The target is a response regulatory domain-containing protein from Alphaproteobacteria. Its binding site combines one face of a helix, the edge of a neighboring strand, and a loop leading into another helix. The starting binder is an 81-residue helical miniprotein. All structures and outcomes here are computed, and no measurement of affinity supports them.

Target sequence: MPTEKRALVLIVEDEALVRMHGCAVLEGAGFGVLEAGSADEAVGILEQHGDIRLLFSDVDLPGGMTGIELAALVHKRWPGIGLLLTSGHQRPQAADLPDDGLFLRKPWKERDVVDRLRAILDRR

Starting binder: SKIFKKIIKRIFKEAKSADYLIKMRKQFKKFLKYLEKVLAIAAADDDDDDDEVDDVKEFLGSPDEIKNKMDSKIEKFKKKQ

Co-folded model of the target and the binder:
């Protein structure tokens, strides 16, 4: 089995400092990190990088595509990528998200993000 | 535990213009409000062993130095134009 040095996570967050915080946390936990400030930028990165293992995305992205829509697109086009969504807002009662391991409410604890991403990665 | 120092160093390394720093100053204010929410959640949690909470408290205790540094750098960029 080939050993990769770091699993690669794409962080999608429009607030630059929140995104930089997430990047620093995940790099410190041993992940490789790519960053996008929008859903459109994230799709472009995904098309250029075949080695992304995980998507960590804000639901509340400005512009045309929400984080929920991005997650659905990624699930369809790159089904091997594990998904973790986060939001600071109350969500509708209708469940747009699958099991609890795919969503974290903001603000999140650093260890909770790291633990959820590791768990998703381990499930393959 | 030096995550916030890394973030601040990154901002100033990537600063190429006054416009960049003006944008970051606005987002810095939003980031401070975000971290205040982190502390509010932590205050409801009895786990005192969380180094993340201590780092956030320390960072929120002295934001003016970073704001002043951004403002000084913005003025330097404007004078070069």
């Amino acid at each position: 089995m080939p050993t990769e040095k770091r699993a690669l996570v794409l962080i999608v967050e429009d607030e630059a400092l929140v995104r930089m915080h997430g990047c620093a946390v995940l790099e410190g936990a041993g992940f490789g990190v790519l960053e996008a400030g929008s859903a459109d930028e994230a799709v472009g990165i995904l098309e250029q990088h075949g080695d992304i293992r995980l998507l960590f995305s804000d639901v509340d992205l400005p512009g045309g595509m929400t984080g929920i829509e991005l997650a659905a697109l990624v699930h369809k086009r790159w089904p091997g990528i594990g998904l973790l969504l986060t939001s600071g807002h109350q969500r509708p009662q209708a469940a747009d998200l699958p099991d609890d391991g795919l969503f974290l409410r903001k603000p999140w604890k650093e260890r909770d993000v790291v633990d959820r991403l590791r768990a998703i990665l381990d499930r393959r | 535990s030096k995550i916030f120092k890394k973030i601040i160093k990154r901002i100033f390394k990537e600063a190429k213009s006054a416009d960049y720093l003006i944008k970051m100053r606005k987002q810095f204010k939003k980031f401070l409000k975000y971290l205040e929410k982190v502390l509010a959640i932590a205050a409801a949690d009895d786990d005192d062993d969380d180094d993340e909470v201590d780092d956030v408290k320390e960072f929120l205790g002295s934001p003016d130095e970073i704001k002043n540094k951004m403002d000084s750098k913005i003025e330097k960029f404007k004078k070069k134009q």

The binder's first two helices cover a largely nonpolar patch formed by target Ala16, Leu17, Val18, Met20, His21, Ala24 and Val25, with the second reaching on to target Pro107. At the rim, binder Lys6, Arg10 and Lys30 pair with target Glu27, Glu35 and Glu15, respectively, while an acidic stretch of the binder faces target Lys109 and Arg111. Each variant is compared with the working design, the best found up to that point.

## Variant 1

Leucine in place of Phe31, lysine in place of Tyr34 and glutamate in place of Val38 are computed to be strongly unfavorable. In the starting binder, Phe31 rests against target Leu17, Val18 and His21, Tyr34 against target Lys106 and Pro107, and Val38 against the same proline. The variant cannot be placed reliably on the target. Removing two rings and adding charges probably spoils this face of the second helix.

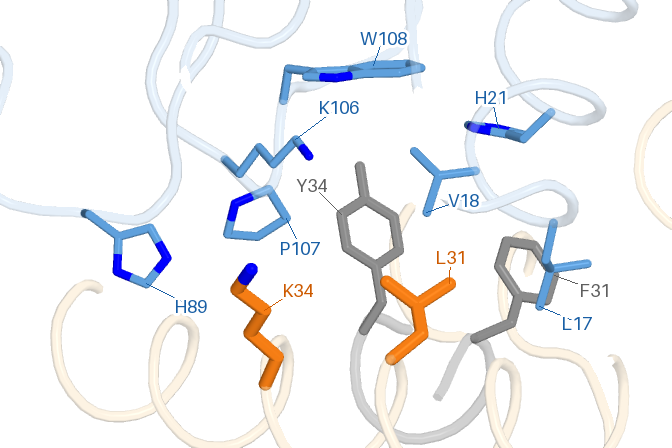
Leucine in place of Phe31 and lysine in place of Tyr34 near target Leu17, His21 and Pro107, with old side chains gray, new ones orange and target residues blue. In every panel, a dashed line is a polar contact in that particular model; some don't hold up in repeat predictions, and the text doesn't count them.

## Variant 2

With serine in place of Lys6 and tryptophan in place of Ile7, the binder underperforms badly in silico. Lys6 forms a salt bridge with target Glu27, and Ile7 fits against target Met20 and His21. The new pose is uncertain, but serine cannot keep the charge pair and tryptophan may be too bulky.

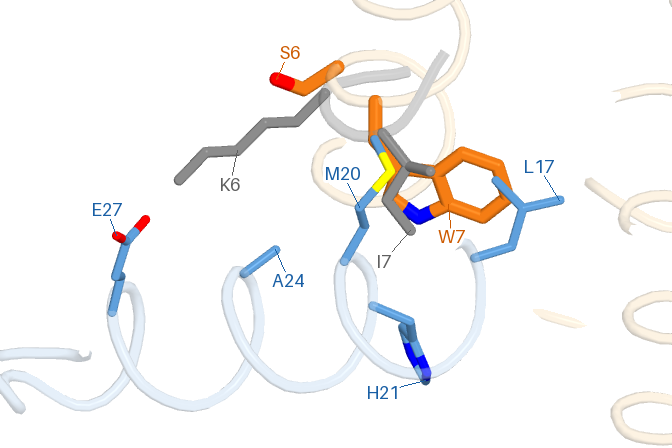
Serine in place of Lys6 and tryptophan in place of Ile7, with target Met20, His21 and Glu27.

## Variant 3

For leucine in place of both Ile7 and Arg10, plus lysine in place of Met24, the predicted effect is strongly negative. No dependable complex emerges. Arg10 lies along target Met20 and pairs with target Glu35, and leucine could supply only the nonpolar part of that role. Lysine also brings charge to the spot where binder Met24 meets target Ala16.

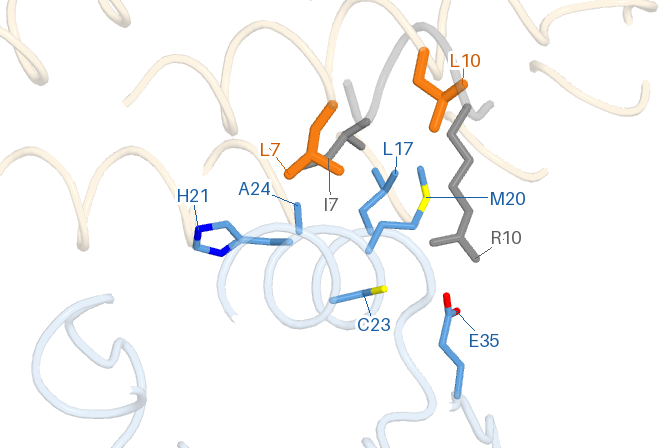
Leucine in place of Ile7 and Arg10, beside target Met20, His21 and Glu35.

## Variant 4

Valine in place of both Ile3 and Ile7, with glutamate in place of Asp47, outperforms the starting binder in silico. Position 3 trades target Ala24 for His21 while keeping Val25, and Val7 retains target Met20 and His21. Binder Phe4 now reaches target His21, and binder Lys6 rests on target Ala24. The salt bridges from binder positions 45 and 47 to target Lys109 and Arg111 disappear.

The shorter side chains may let the first helix settle more snugly, although the mutations are not tested separately. All three are carried forward in the new working design.

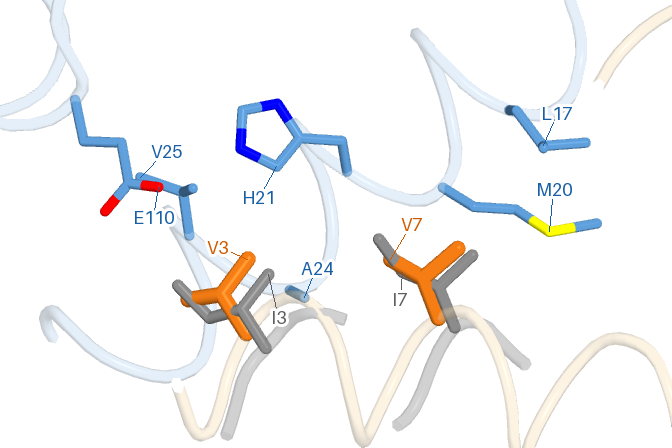
Valine in place of Ile3 and Ile7, with target Met20, His21, Ala24 and Val25.

## Variant 5

Asparagine in place of Val3 and threonine in place of Phe4 have a large negative predicted effect. Asn3 touches target Ala24 and Val25 and hydrogen-bonds to target Glu110, but neither new residue keeps its predecessor's contact with target His21. The hydrogen bond seemingly cannot repay the loss of nonpolar cover over the histidine.

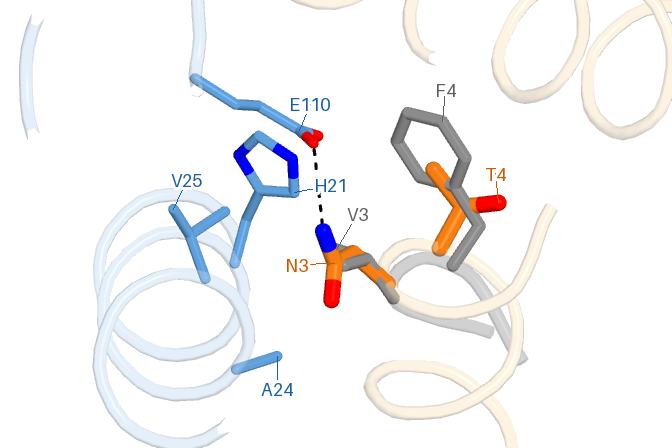
Asparagine in place of Val3 and threonine in place of Phe4, near target His21, Val25 and Glu110.

## Variant 6

Serine in place of Val7, valine in place of Met24 and lysine in place of Glu52 are computed to be highly unfavorable. Binder Glu52 lies against target Lys109 and Glu110 and hydrogen-bonds to the Glu110 backbone, despite the like charge. Lysine would relieve that repulsion but face target Lys109 instead, while the other mutations shrink nonpolar contacts. With no trustworthy pose, the cause stays open.

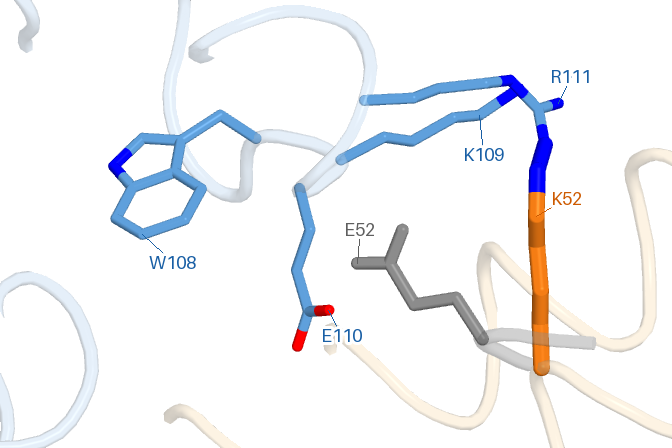
Lysine in place of Glu52, beside target Lys109, Glu110 and Arg111.

## Variant 7

A binder with valine in place of Ile11 and aspartate in place of Gln27 underperforms by a wide margin in silico. Ile11 contacts target Leu17, whereas Gln27 only grazes target Glu15, Ala16 and Leu17. The variant's placement is unresolved. Valine may fall short of the leucine, and aspartate may be repelled by target Glu15.

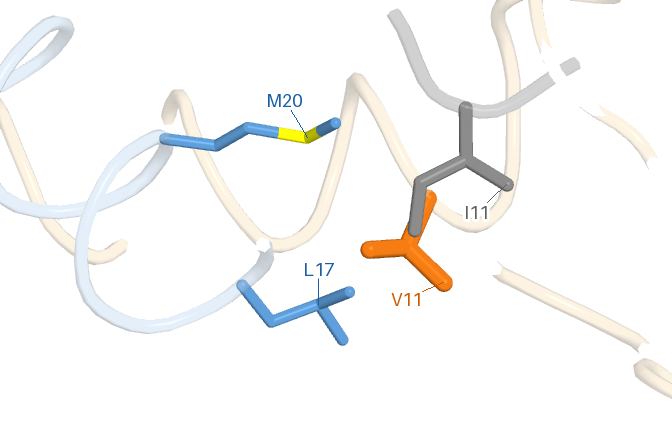
Valine in place of Ile11 near target Leu17 and Met20, with the variant laid onto the earlier design's pose.

## Variant 8

The predicted effect of serine in place of Glu14 and lysine in place of Tyr20 is sharply negative. The variant finds no reliable position. Both original binder residues merely brush target Met20, so their contacts do not explain a loss this large.

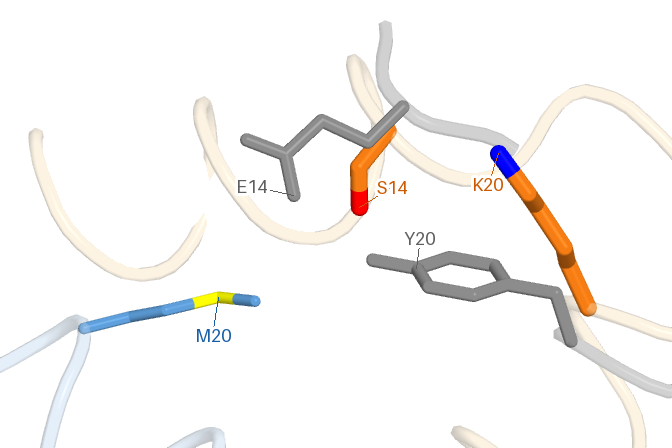
Serine in place of Glu14 and lysine in place of Tyr20 near target Met20, overlaid on the earlier design's pose.

## Variant 9

Isoleucine in place of Val3 and tyrosine in place of Phe31 are computed to be unfavorable. Ile3 adds target Ala24 to its contacts with His21 and Val25. Tyr31 keeps target Leu17, Val18 and His21 and gains a hydrogen bond to the histidine. These additions do not account for the decline, though crowding or the cost of burying a hydroxyl might.

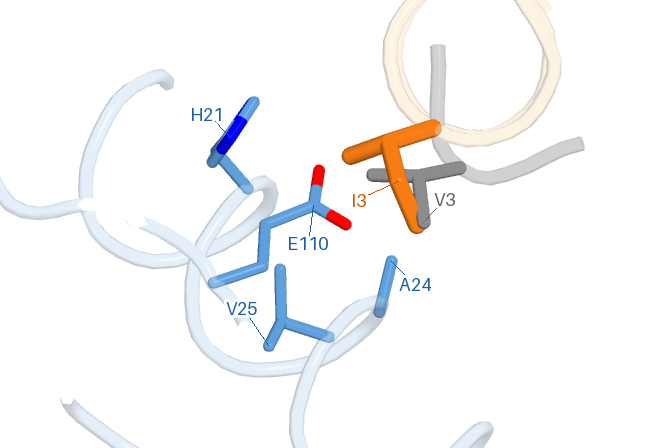
Isoleucine in place of Val3, with target His21, Ala24 and Val25.

## Variant 10

Phenylalanine in place of Val7, leucine in place of Phe28 and serine in place of Asp49 underperform severely in silico. The modelled arrangement is unreliable. Asp49 has no steady partner on the target, so likelier causes are a ring crowding target Met20 and His21 at position 7, or the loss of the Phe28 ring from target Leu17.

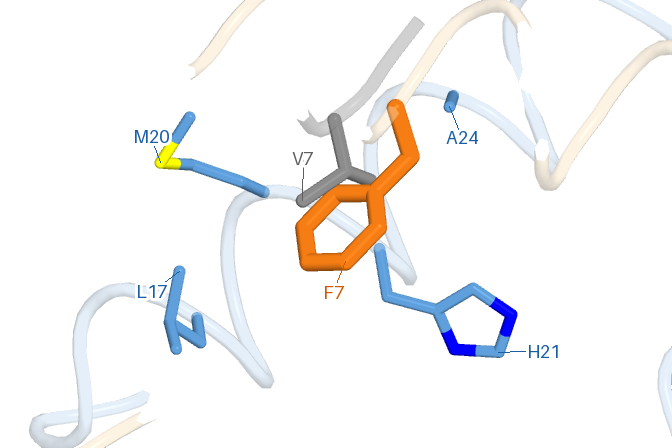
Phenylalanine in place of Val7, beside target Leu17, Met20 and His21.

## Variant 11

With phenylalanine in place of Ile11 and glutamate in place of Phe31, the predicted effect is strongly negative. Phe11 still meets target Leu17. Glu31 leaves target Val18 and His21 and hydrogen-bonds to the backbone of target Ala16 and Leu17, bringing its charge close to target Glu15. Binder Val38 moves from target Pro107 to His21, and binder Phe4 loses that histidine. The interface appears to shift once a carboxylate replaces its central ring.

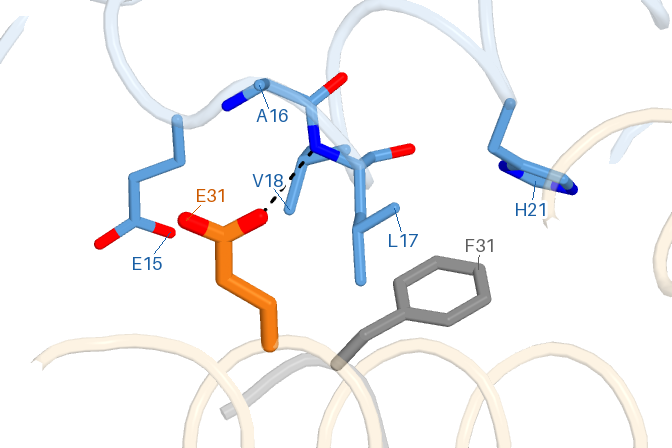
Glutamate in place of Phe31, with target Glu15, Leu17, Val18 and His21.

## Variant 12

Methionine in place of Phe31, tyrosine in place of Val38 and glutamate in place of Ala42 are computed to be very unfavorable. No clear binding mode results. Methionine lacks the flat face that Phe31 presents to the target helix, and tyrosine adds bulk and a hydroxyl near target Pro107. Ala42 has no lasting target contact, and the individual effects cannot be separated.

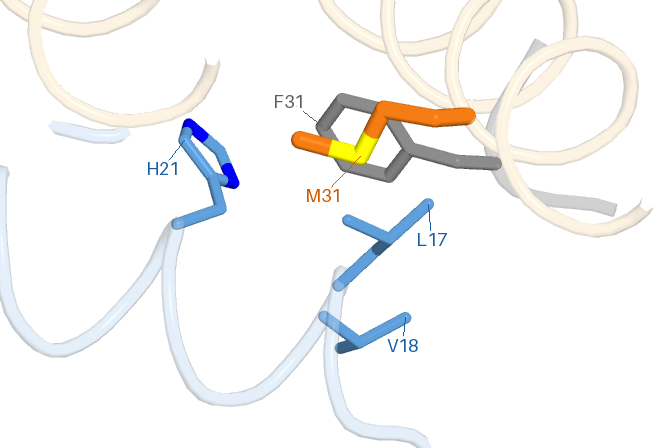
Methionine in place of Phe31, near target Leu17, Val18 and His21.

## Variant 13

Methionine in place of Phe31, this time with threonine in place of Ile41, underperforms heavily in silico. Met31 keeps target Leu17 and His21 but loses Val18, and Thr41 only skims target Pro107, which Ile41 contacts fully. Binder Gln27 and Tyr34 gain hydrogen bonds to the backbone of target Leu17 and Trp108, respectively. These apparently do not offset the thinner nonpolar contact.

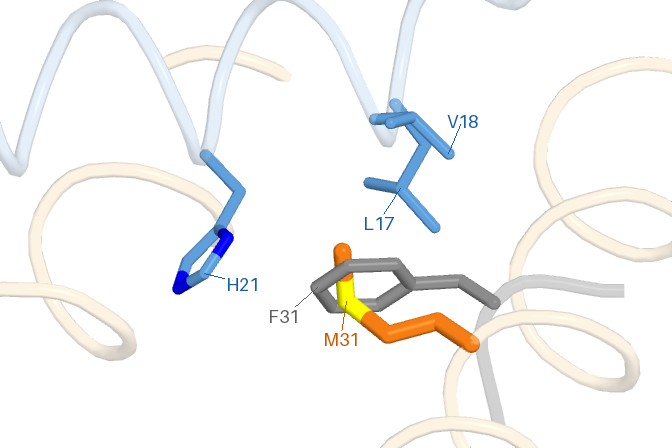
Methionine in place of Phe31, shown against target Leu17, Val18 and His21.

## Variant 14

Glutamate in place of Arg10, methionine in place of Tyr20 and aspartate in place of Lys37 carry a large negative predicted effect. The complex is poorly defined. Reversing the charge at position 10 would turn attraction to target Glu35 into repulsion, and aspartate lacks the long chain that Lys37 lays against target Pro107.

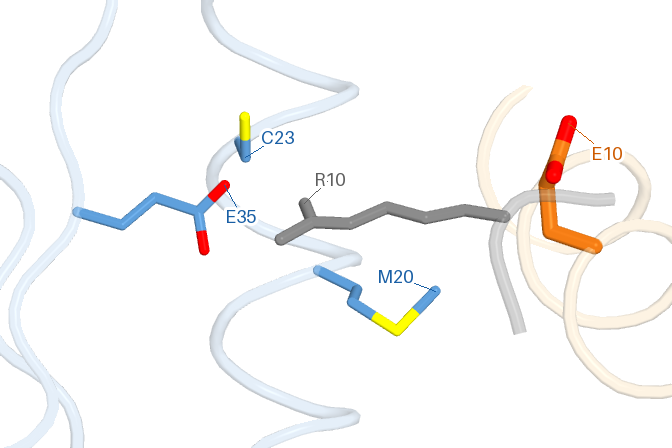
Glutamate in place of Arg10, with target Met20, Cys23 and Glu35.

## Variant 15

Histidine in place of Lys6, tryptophan in place of Gln27 and glutamate in place of Asp49 are computed to be markedly unfavorable. The variant has no credible pose. The original contacts are modest, chiefly binder Lys6 on target Ala24, and explain little, although tryptophan may not fit beside target Glu15, Ala16 and Leu17.

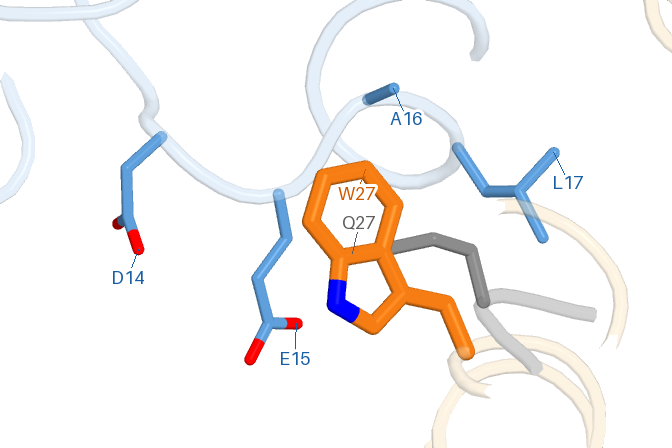
Tryptophan in place of Gln27, near target Glu15, Ala16 and Leu17.

## Variant 16

Given tyrosine in place of Arg10 and lysine in place of Glu52, the binder greatly underperforms in silico. Its position on the target is uncertain. Tyrosine cannot form the salt bridge to target Glu35, and lysine may forfeit the hydrogen bond to the target Glu110 backbone. Either could outweigh the removal of a like-charge pair.

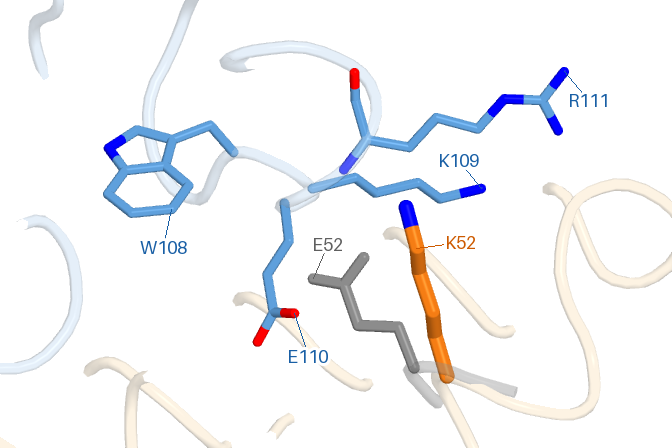
Lysine in place of Glu52 near target Lys109, Glu110 and Arg111, superimposed on the earlier design's pose.

## Variant 17

For asparagine in place of Arg10 and phenylalanine in place of Glu52, the predicted effect is heavily negative. Asn10 lets go of both target Met20 and Glu35. Phe52 touches target His21, Lys109 and Glu110 but lacks the backbone hydrogen bond. The added ring seems a poor exchange for these polar anchors.

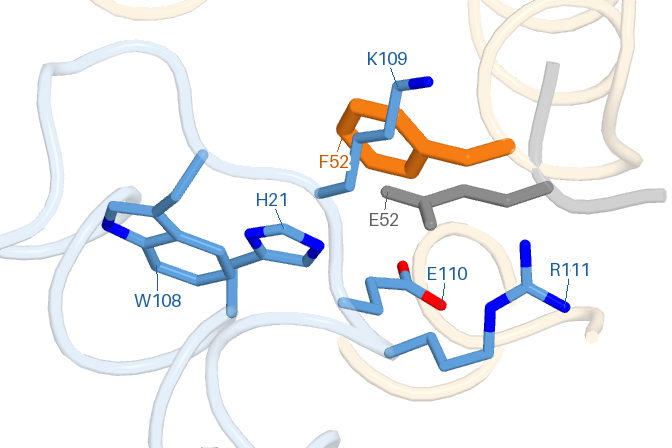
Phenylalanine in place of Glu52, with target His21, Lys109 and Glu110.

## Variant 18

Tyrosine in place of Lys6, isoleucine in place of Met24 and asparagine in place of Gln27 are computed to be strongly unfavorable. The variant cannot be positioned with confidence. Binder Met24 reaches target Ala16 with a long, flexible, uncharged chain, a combination that isoleucine, like lysine and valine before it, does not offer. The other mutations may also contribute.

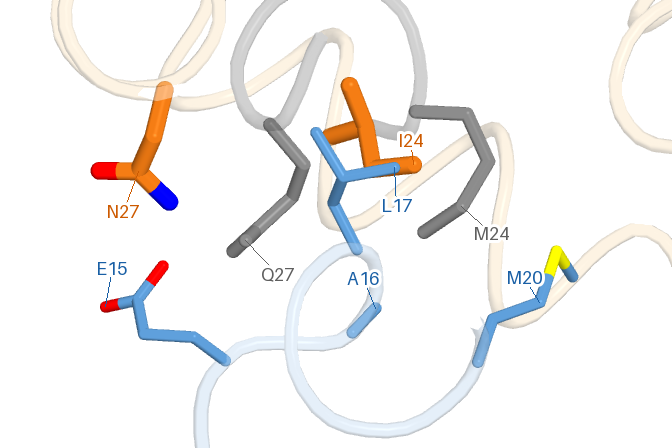
Isoleucine in place of Met24 and asparagine in place of Gln27, beside target Glu15, Ala16 and Leu17.

## Variant 19

Phenylalanine in place of Val38 and asparagine in place of Ile41 outperform the working design in silico. Val38 touches only target Pro107, whereas Phe38 spreads across Pro107, Trp108 and Lys109. Asn41 gives up the firm contact with the proline and only brushes it and target Lys106. Binder Asp50 gains a salt bridge with target Arg111, and binder Lys6 leaves target Ala24.

The ring's wider coverage is a plausible source of the gain, though neither mutation is isolated. The similar tyrosine in variant 12 is no fair comparison, because that binder also lacks Phe31. Both mutations are carried forward.

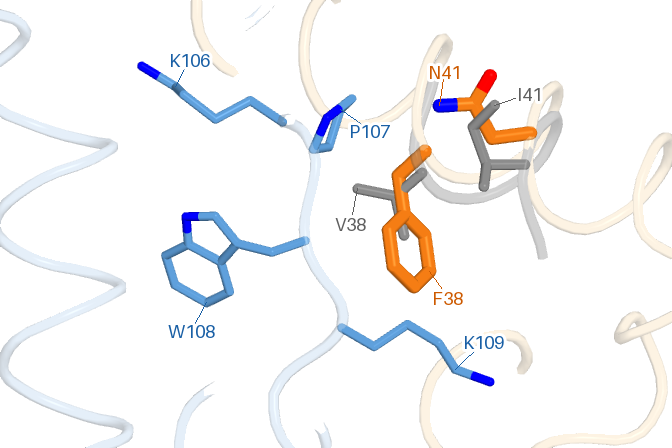
Phenylalanine in place of Val38 and asparagine in place of Ile41, with target Lys106, Pro107, Trp108 and Lys109.

## The final design

Variant 19 is the best design overall. It differs from the starting binder by Val3, Val7, Phe38, Asn41 and Glu47, outperforms it by a wide margin in silico, and has a confidently predicted interface.

Final binder: SKVFKKVIKRIFKEAKSADYLIKMRKQFKKFLKYLEKFLANAAADDEDDDDEVDDVKEFLGSPDEIKNKMDSKIEKFKKKQ

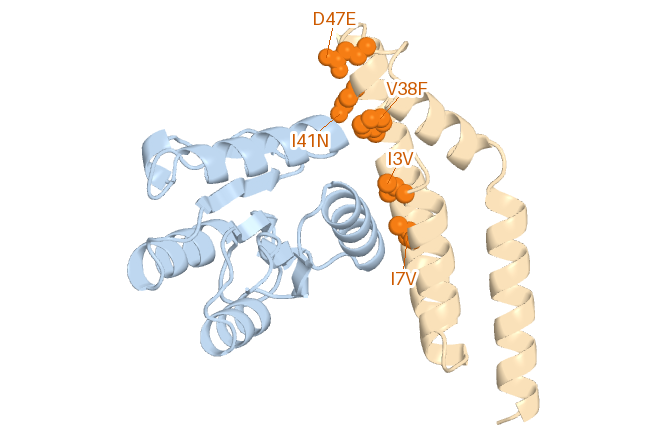
The final complex, with the target pale blue, the binder pale orange and side chains that differ from the start as orange spheres.

## What the target wants

On the target helix, the predictions favor close nonpolar contact. Compact valines at binder positions 3 and 7, along with Phe4, cover target Met20, His21 and Val25. Binder Ile11 and Phe28 meet target Leu17, binder Met24 meets target Ala16, and binder Phe31 spans target Leu17, Val18 and His21. On the target loop, they favor aromatic rings at binder positions 34 and 38, with the chain of Lys37 also against target Pro107.

At the rim, they favor complementary charge and hydrogen bonding. Binder Arg10 pairs with target Glu35, and binder Lys30 and Gln27 engage target Glu15. In the final model, binder Glu47 pairs with target Lys109, and binder Asp50 with both Lys109 and Arg111. Binder Glu52 holds the target Glu110 backbone despite the nearby like charge.

The predictions disfavor replacing binder Phe31, Arg10, Met24 or Glu52, putting bulky or polar residues at position 7, placing acids near target Glu15 or Glu35, and trading nonpolar cover for an extra hydrogen bond. Because every variant combines mutations, these preferences are inferences from the overall pattern.